Interface replacements in a nanobody against a bacterial copper chaperone

The target was a bacterial copper chaperone, or possibly one domain of it. The site lay mainly across its beta strands, bordered by loops and part of a helix.

Target sequence: MKIIKFKTNMNSEGRVAGVAPFLDGSENISSWQVNTEHPDKVLSVAGEQIEPGQIKELVKKAGFEAEVIRVQGIGGVDL

Starting nanobody: EVQLVESGGGLVQPGGSLTLSCAASGSISSMNILAWYRQAPGKKRELVAGIINRGRTKYMDSVKGRFTISRDNAKNSVYLQMNSLRAEDTAVYYCAAFTLYYTPDSDKDSYWGQGTLVTVSS

This is the structural model for those sequences.
Amino acid sequence: MKIIKFKTNMNSEGRVAGVAPFLDGSENISSWQVNTEHPDKVLSVAGEQIEPGQIKELVKKAGFEAEVIRVQGIGGVDL
Amino acid sequence: EVQLVESGGGLVQPGGSLTLSCAASGSISSMNILAWYRQAPGKKRELVAGIINRGRTKYMDSVKGRFTISRDNAKNSVYLQMNSLRAEDTAVYYCAAFTLYYTPDSDKDSYWGQGTLVTVSS
């Protein structure tokens, strides 16, 4: 399990709704959330076999931008 | 702030069953991921079972069909039913909760209990 955090330009619930089909369509993504109230509009993504570049491309396909802030491994091993 | 306390560990014979419980001091309904981990002496901590977003469950391969993770939001608790126990299941078991909230003043994405020992031996 990894958690990857991104700075984004998703500054509204409408933009978050626009990215949802792309993120929800990935079987490797276990959970995601956007904090639109944070200045950086932080997207957090949890999954087992996720990589920053993969998520960045999904967000770009939805018409938005993402820059990785942090990659964090949780629990030592993947499921 | 969430505090997690595990209980239900003990000594059990091979083939036996135990139910682990994890009581939370804060609401677990807002957590994105709830999980049980285990750590045997001299080994890395490993994910045993998880409840992820939308209620999906995941299990490590060696416990599939033997272990069941569940939650009760009304009791603010997480459970691990362990059946057909084997010597290799001997470990300290930890309850964990994970949040995807990002706050500028917090680096706390995970909450961990102190663990409960499970020993499987004849």
């Amino acid at each position: 399990m990894k958690i990857i955090k991104f700075k984004t330009n998703m500054n509204s619930e409408g933009r978050v709704a626009g990215v949802a089909p792309f993120l929800d369509g990935s079987e490797n993504i276990s959970s995601w959330q956007v904090n639109t109230e944070h200045p950086d509009k932080v997207l957090s993504v949890a999954g087992e076999q996720i990589e920053p570049g993969q998520i960045k491309e999904l967000v770009k396909k939805a018409g938005f931008e993402a820059e990785v802030i942090r990659v964090q491994g949780i629990g030592g091993v993947d499921l | 702030e969430v505090q997690l306390v595990e209980s239900g560990g003990g000594l059990v014979q091979p083939g036996g069953s135990l139910t682990l419980s994890c009581a939370a001091s804060g609401s677990i309904s807002s957590m994105n991921i709830l999980a049980w981990y285990r750590q045997a002496p001299g080994k890395k901590r490993e994910l045993v079972a998880g409840i992820i977003n939308r209620g999906r469950t995941k299990y490590m391969d060696s416990v599939k069909g033997r272990f069941t993770i569940s939650r009760d939001n009304a009791k603010n608790s997480v459970y691990l039913q362990m059946n057909s126990l084997r010597a290799e299941d001997t470990a300290v078991y930890y309850c964990a909760a994970f949040t995807l909230y990002y706050t500028p003043d917090s680096d706390k994405d995970s909450y961990w209990g102190q663990g409960t020992l499970v020993t499987v031996s004849s």

All structures and outcomes here came from comparing computer predictions, and none was measured. Residues are numbered sequentially along each chain, not by an antibody scheme. Each candidate was built on the best design so far, called the parent sequence, and compared with it.

The first candidate combined N32D and I33T in CDR1 with F98L in CDR3, and its predicted binding was inferior to the parent's. Binder Ile33 had rested against target Met1 and Phe98 against target Ile74, while Asn32 only grazed the surface. No reliable complex emerged, perhaps because both hydrophobic contacts were trimmed at once, and the parent was kept.

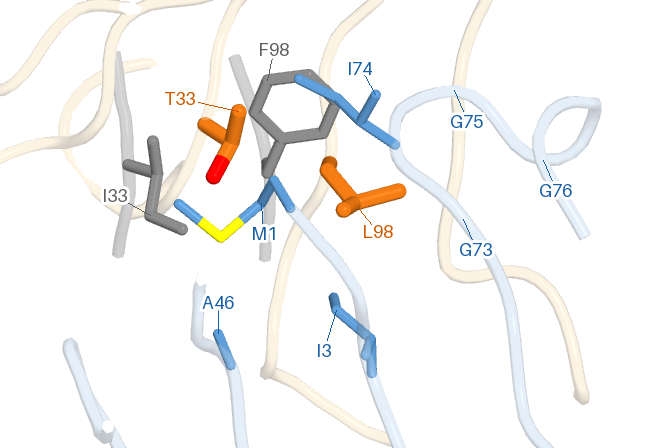
F98L and I33T near target Met1, Ile3 and Ile74, with old side chains gray, new ones orange and target residues blue. In every panel, a dashed line is a polar contact in that particular model; some don't hold up in repeat predictions, and the text doesn't count them.

With I52L in CDR2 and D109T and S110D in CDR3, the binder was predicted to engage the target more strongly. Leu52 kept the contact with target Ser30. Thr109 traded a salt bridge to target Lys5 for packing against target Ile3. Ser110 had lacked a steady partner, whereas Asp110 touched target Ile74 and hydrogen bonded to the backbone of target Gly75. The binder shifted, bringing its Ile33 against target Ser30 and Ser31 but losing backbone hydrogen bonds from its Leu100 and Tyr102. The new anchor at 110 may have helped, though it was not tested alone. This became the parent sequence.

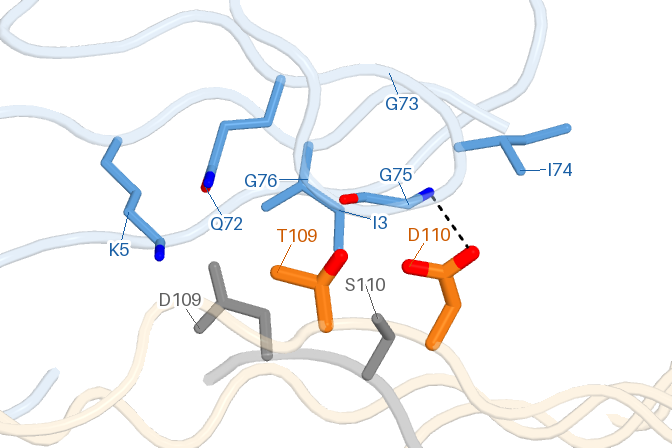
D109T and S110D beside target Ile3, Lys5, Ile74 and Gly75.

N53Y in CDR2 with D107P in CDR3 was computed to reduce affinity and was dropped. Tyr53 kept the asparagine's contacts with target Ser30 and Ser31 and also reached target Asp24. Pro107 lost the aspartate's faint contact with target Arg70 and Gln72, and binder Asn32 lost a hydrogen bond to target Gln33. Bulk at 53 or a stiffer, less acidic CDR3 could have been responsible.

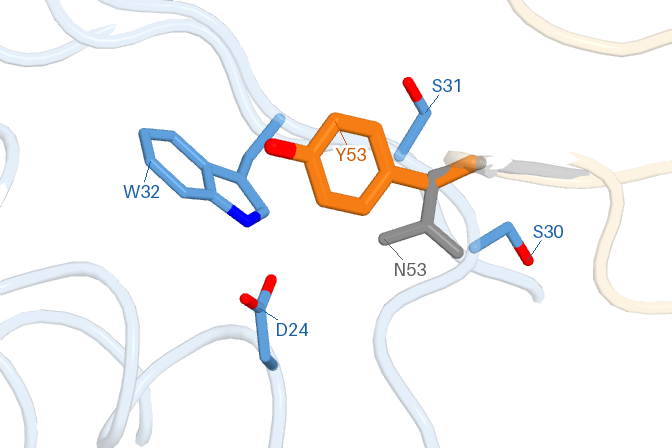
N53Y beside target Asp24, Ser30 and Ser31.

Modelled next were I33V and N53L, which appeared to impair binding severely. Both original residues had lain against target Ser30 and Ser31, with binder Ile33 also covering target Met1. The candidate could not be placed with confidence. Valine has less reach than isoleucine, and leucine may have suited the polar serines poorly.

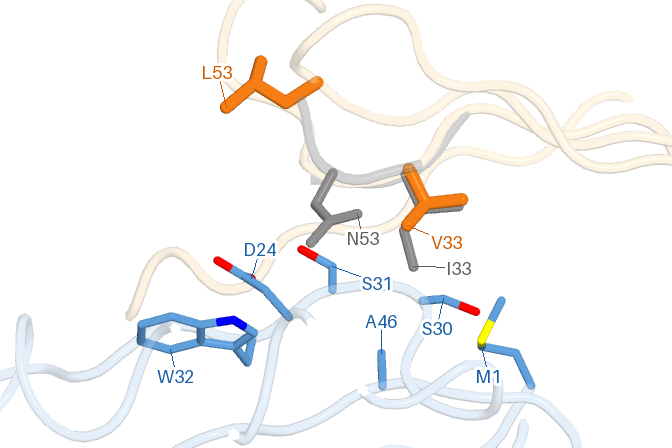
N53L and I33V laid onto the earlier design's pose, near target Met1, Ser30 and Ser31.

N53S in CDR2 with S106D in CDR3 made the binder superior in predicted binding. Ser53 kept the backbone pairing with target Ser30 and added a hydrogen bond to that residue's backbone, while position 106 had no steady contact before or after. Binder Arg56 also bonded to the target Ser30 backbone, Arg54 settled against target Asp24, and Leu100 regained its backbone bond to target Ser44. A small hydroxyl side chain plausibly let CDR2 sit closer. Both replacements were carried forward.

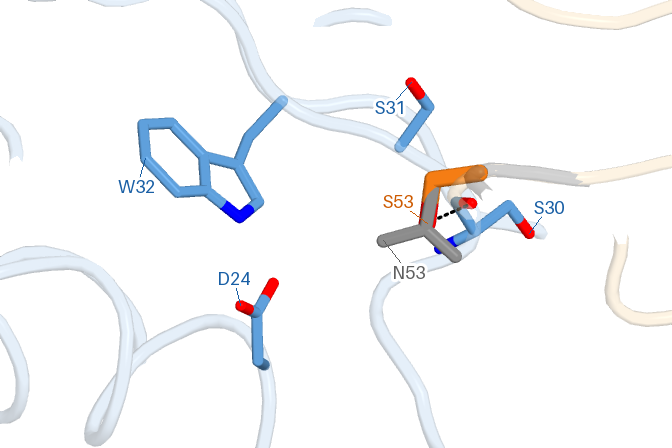
N53S beside target Ser30, Ser31 and Trp32.

The candidate with R54N in CDR2 and Y102Q and D110K in CDR3 was predicted to engage the target far less strongly. Asn54 gave up the salt bridge to target Asp24 and touched target Ser30 in a shifted complex. Gln102 kept its backbone bond to target Asn35 but lost the ring's packing against target Lys5, His38 and Val42. Lys110 let go of target Gly75. Any of these losses could have contributed.

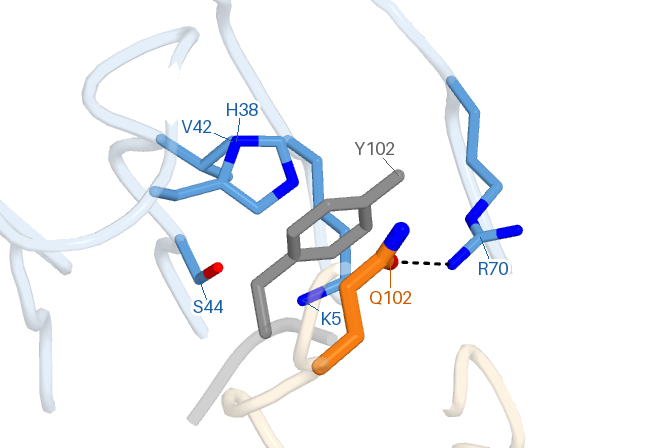
Y102Q among target Lys5, His38 and Val42.

N32D with I33F, both in CDR1, was a sharply affinity-reducing change in the prediction. Binder Asn32 had hydrogen bonded to target Gln33, and Ile33 had fitted against target Met1, Ser30 and Ser31. No dependable arrangement was found. Aspartate lacks the amide's hydrogen bond donor, and a phenyl ring may have been too large for the space.

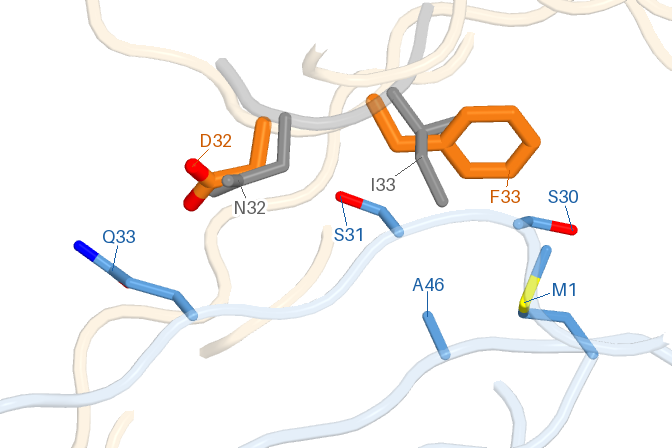
I33F and N32D near target Met1, Ser31 and Gln33.

When N32Y in CDR1 and Y101S in CDR3 were modelled, they appeared to weaken binding greatly. Binder Tyr101 had lain across target Gln33 and Asn35, hydrogen bonding to the latter, and Asn32 had bonded to the same glutamine. The binder found no convincing position, possibly because it lost both holds on these target amides.

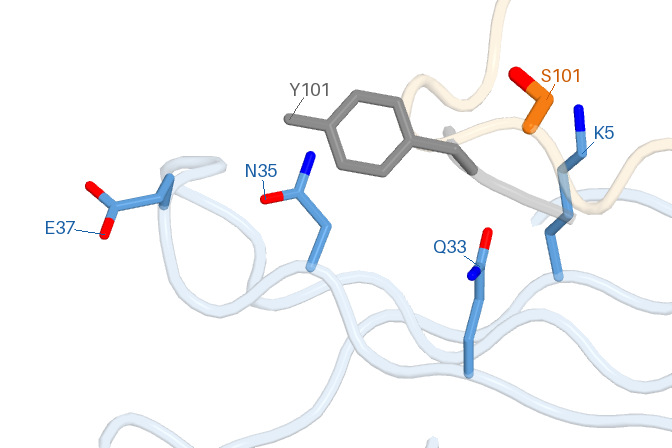
Y101S near target Gln33, Asn35 and Glu37.

R54N with Y101L left the binder far inferior to the parent in expected binding. Asparagine could not reproduce the arginine's salt bridge to target Asp24, and leucine offered neither a flat ring nor a hydroxyl to target Gln33 and Asn35. The complex was too uncertain to show new contacts.

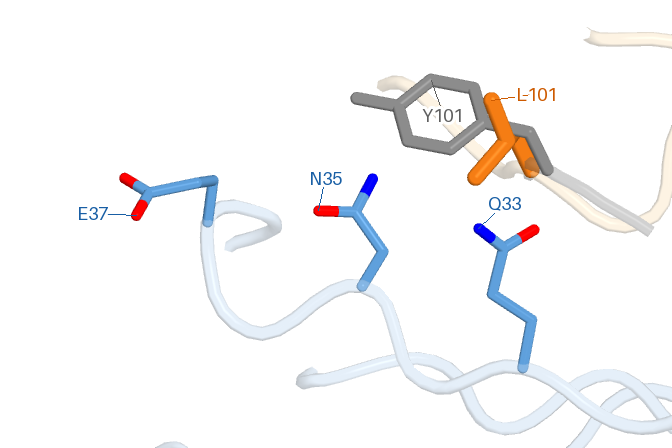
Y101L near target Gln33, Asn35 and Glu37.

The variant pairing R56E in CDR2 with Y101T was computed to engage the target much less strongly. Binder Arg56 had hydrogen bonded to the backbone of target Ile29 and Ser30, and glutamate cannot stand in as a donor. Threonine was probably too short to cover target Gln33 and Asn35. Again, no trustworthy complex formed.

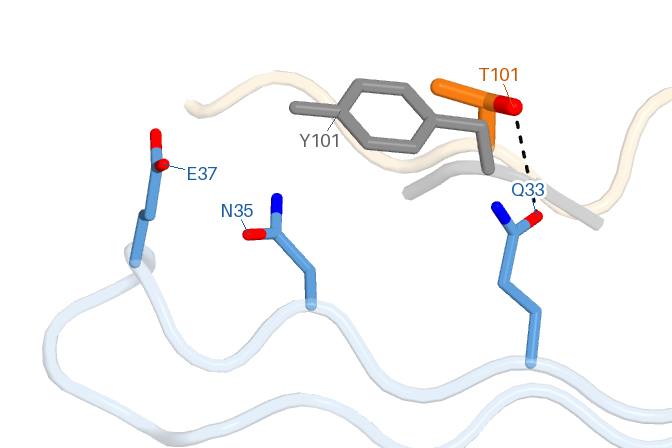
Y101T beside target Gln33 and Asn35.

S53T and R54K in CDR2 with T99R in CDR3 lowered the predicted affinity. Thr53 hydrogen bonded to target Ser30 and Ser31 but lost the backbone-to-backbone pairing. Lys54 did not hold target Asp24, suggesting that positive charge alone was not enough there. Arg99, like the threonine, only brushed target Ile3. CDR3 gained some contacts but lost packing against target Ile3 and Lys5.

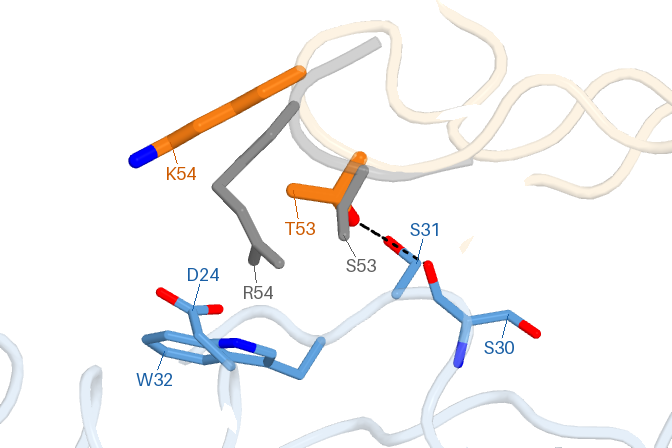
S53T and R54K beside target Asp24, Ser30 and Ser31.

In the model, I33W in CDR1 with L100N in CDR3 appeared to damage binding badly. Binder Leu100 had nestled among target Ile3, Ser31, Trp32, Ser44 and Ala46, with Ile33 on the adjoining patch. No clear binding mode remained. Burying a polar amide was probably costly, and tryptophan may have crowded target Met1.

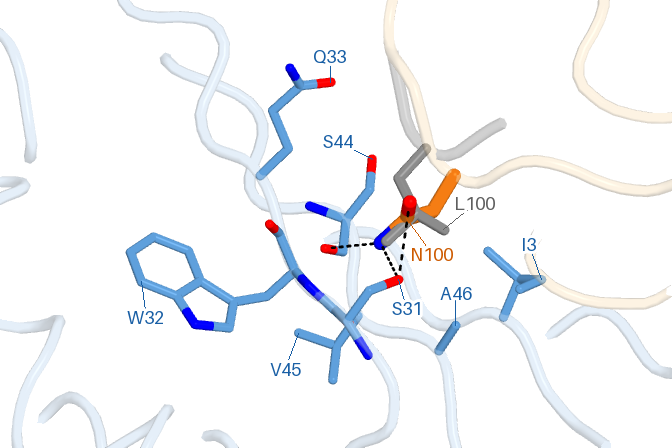
L100N among target Ile3, Trp32, Ser44 and Ala46.

L52I, S53N and D110S, all returns to starting residues, made predicted binding far inferior to the parent's. Binder Leu52 and Ser53 had held target Ser30, and Asp110 had held target Gly75. The candidate could not be positioned reliably, which supported the value of these residues as a group without singling one out.

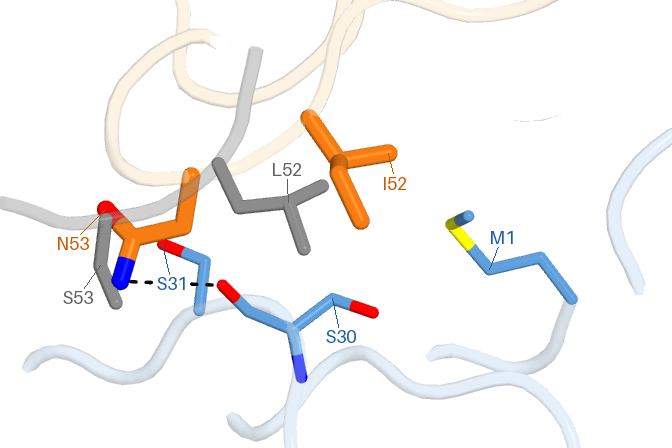
S53N and L52I near target Met1, Ser30 and Ser31.

With M31I in CDR1 and T99D in CDR3, the binder was predicted to engage the target far more strongly. Position 31 had no steady contact either way, and Asp99 lost the threonine's glancing touch on target Ile3, so their own contacts did not explain the gain. Elsewhere, binder Phe98 gained packing against target Ile3 and Ile74, Arg54 added a bond to the target Asp24 backbone, and Thr109 left target Ile3. An indirect effect on loop shape was one possibility. This became the parent sequence.

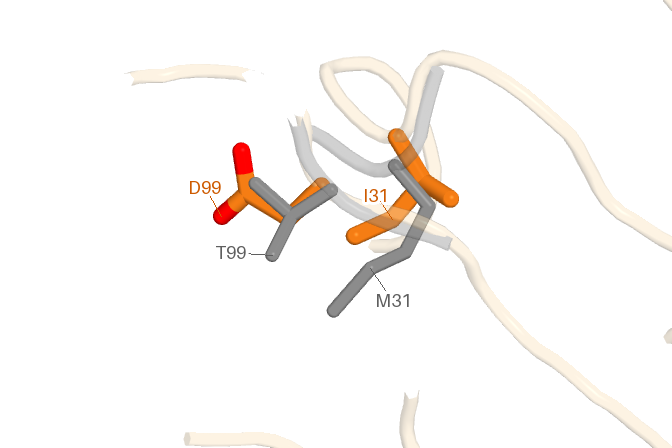
T99D and M31I, with no target residue close enough to be drawn.

R54D in CDR2 with D110S in CDR3 was computed to be strongly affinity-reducing. Asp54 put a negative charge where arginine had paired with target Asp24, probably turning attraction into repulsion. Ser110 replaced the aspartate that had met target Ile74 and Gly75. No credible complex was obtained.

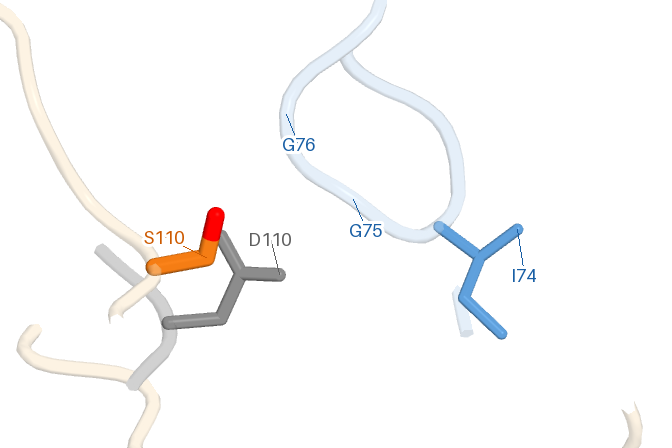
D110S beside target Ile74, Gly75 and Gly76.

N32Q in CDR1 was modelled with F98M and L100N in CDR3, and the set appeared to impair binding. Gln32 exchanged the hydrogen bond to target Gln33 for wider contacts, including target Ser31, Trp32 and Ser44. Met98 kept target Ile74 but moved from target Met1 and Ile3 to Gly76 and Leu79 as the binder shifted. Asn100 held none of the leucine's contacts, a loss the new interactions apparently could not offset. The parent was kept.

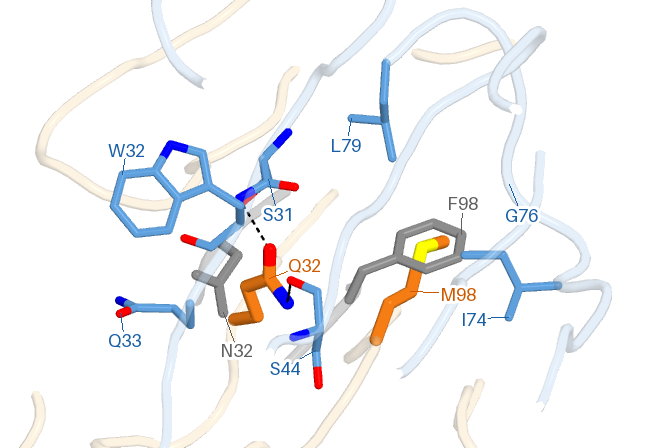
N32Q and F98M near target Ser31, Trp32, Gln33, Ile74 and Leu79.

The best design overall carried M31I, I52L, N53S, T99D, S106D, D109T and S110D. Its interface was modelled with confidence, and it was predicted to bind far better than the starting nanobody.

Final sequence: EVQLVESGGGLVQPGGSLTLSCAASGSISSINILAWYRQAPGKKRELVAGILSRGRTKYMDSVKGRFTISRDNAKNSVYLQMNSLRAEDTAVYYCAAFDLYYTPDDDKTDYWGQGTLVTVSS

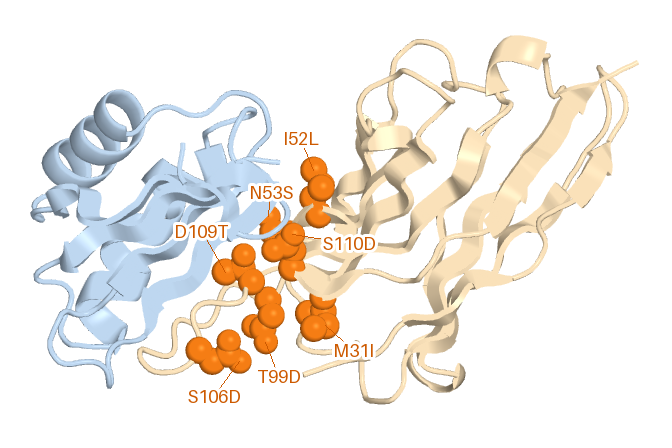
The whole final complex, with the target pale blue, the binder pale orange and side chains that differ from the start as orange spheres.

The predictions favored a hydrophobic center with polar anchors around it, although replacements always came in groups, so each preference is an inference. In the center, binder Leu100 lay against target Ile3, Trp32 and Ala46, a medium-sized Ile33 against target Met1, and an aromatic Phe98 against target Ile3 and Ile74. Beside them, binder Asn32 and Tyr101 matched the amides of target Gln33 and Asn35, and the Tyr102 ring covered target Lys5, His38 and Val42.

In CDR2, the models favored Leu52 and a small, polar Ser53 against target Ser30, with arginine at 54 for target Asp24 and at 56 for the target backbone. In CDR3, they favored aspartate at 107 for target Lys5 and Arg70, and at 110 for the target Gly75 backbone. Binder Ile31 and Asp99 were favored as a pair despite having no steady contact. The predictions went against candidates that resized Ile33, put bulk at 53, made 100 polar, removed the aromatic rings at 98, 101 or 102, or gave up the charged anchors.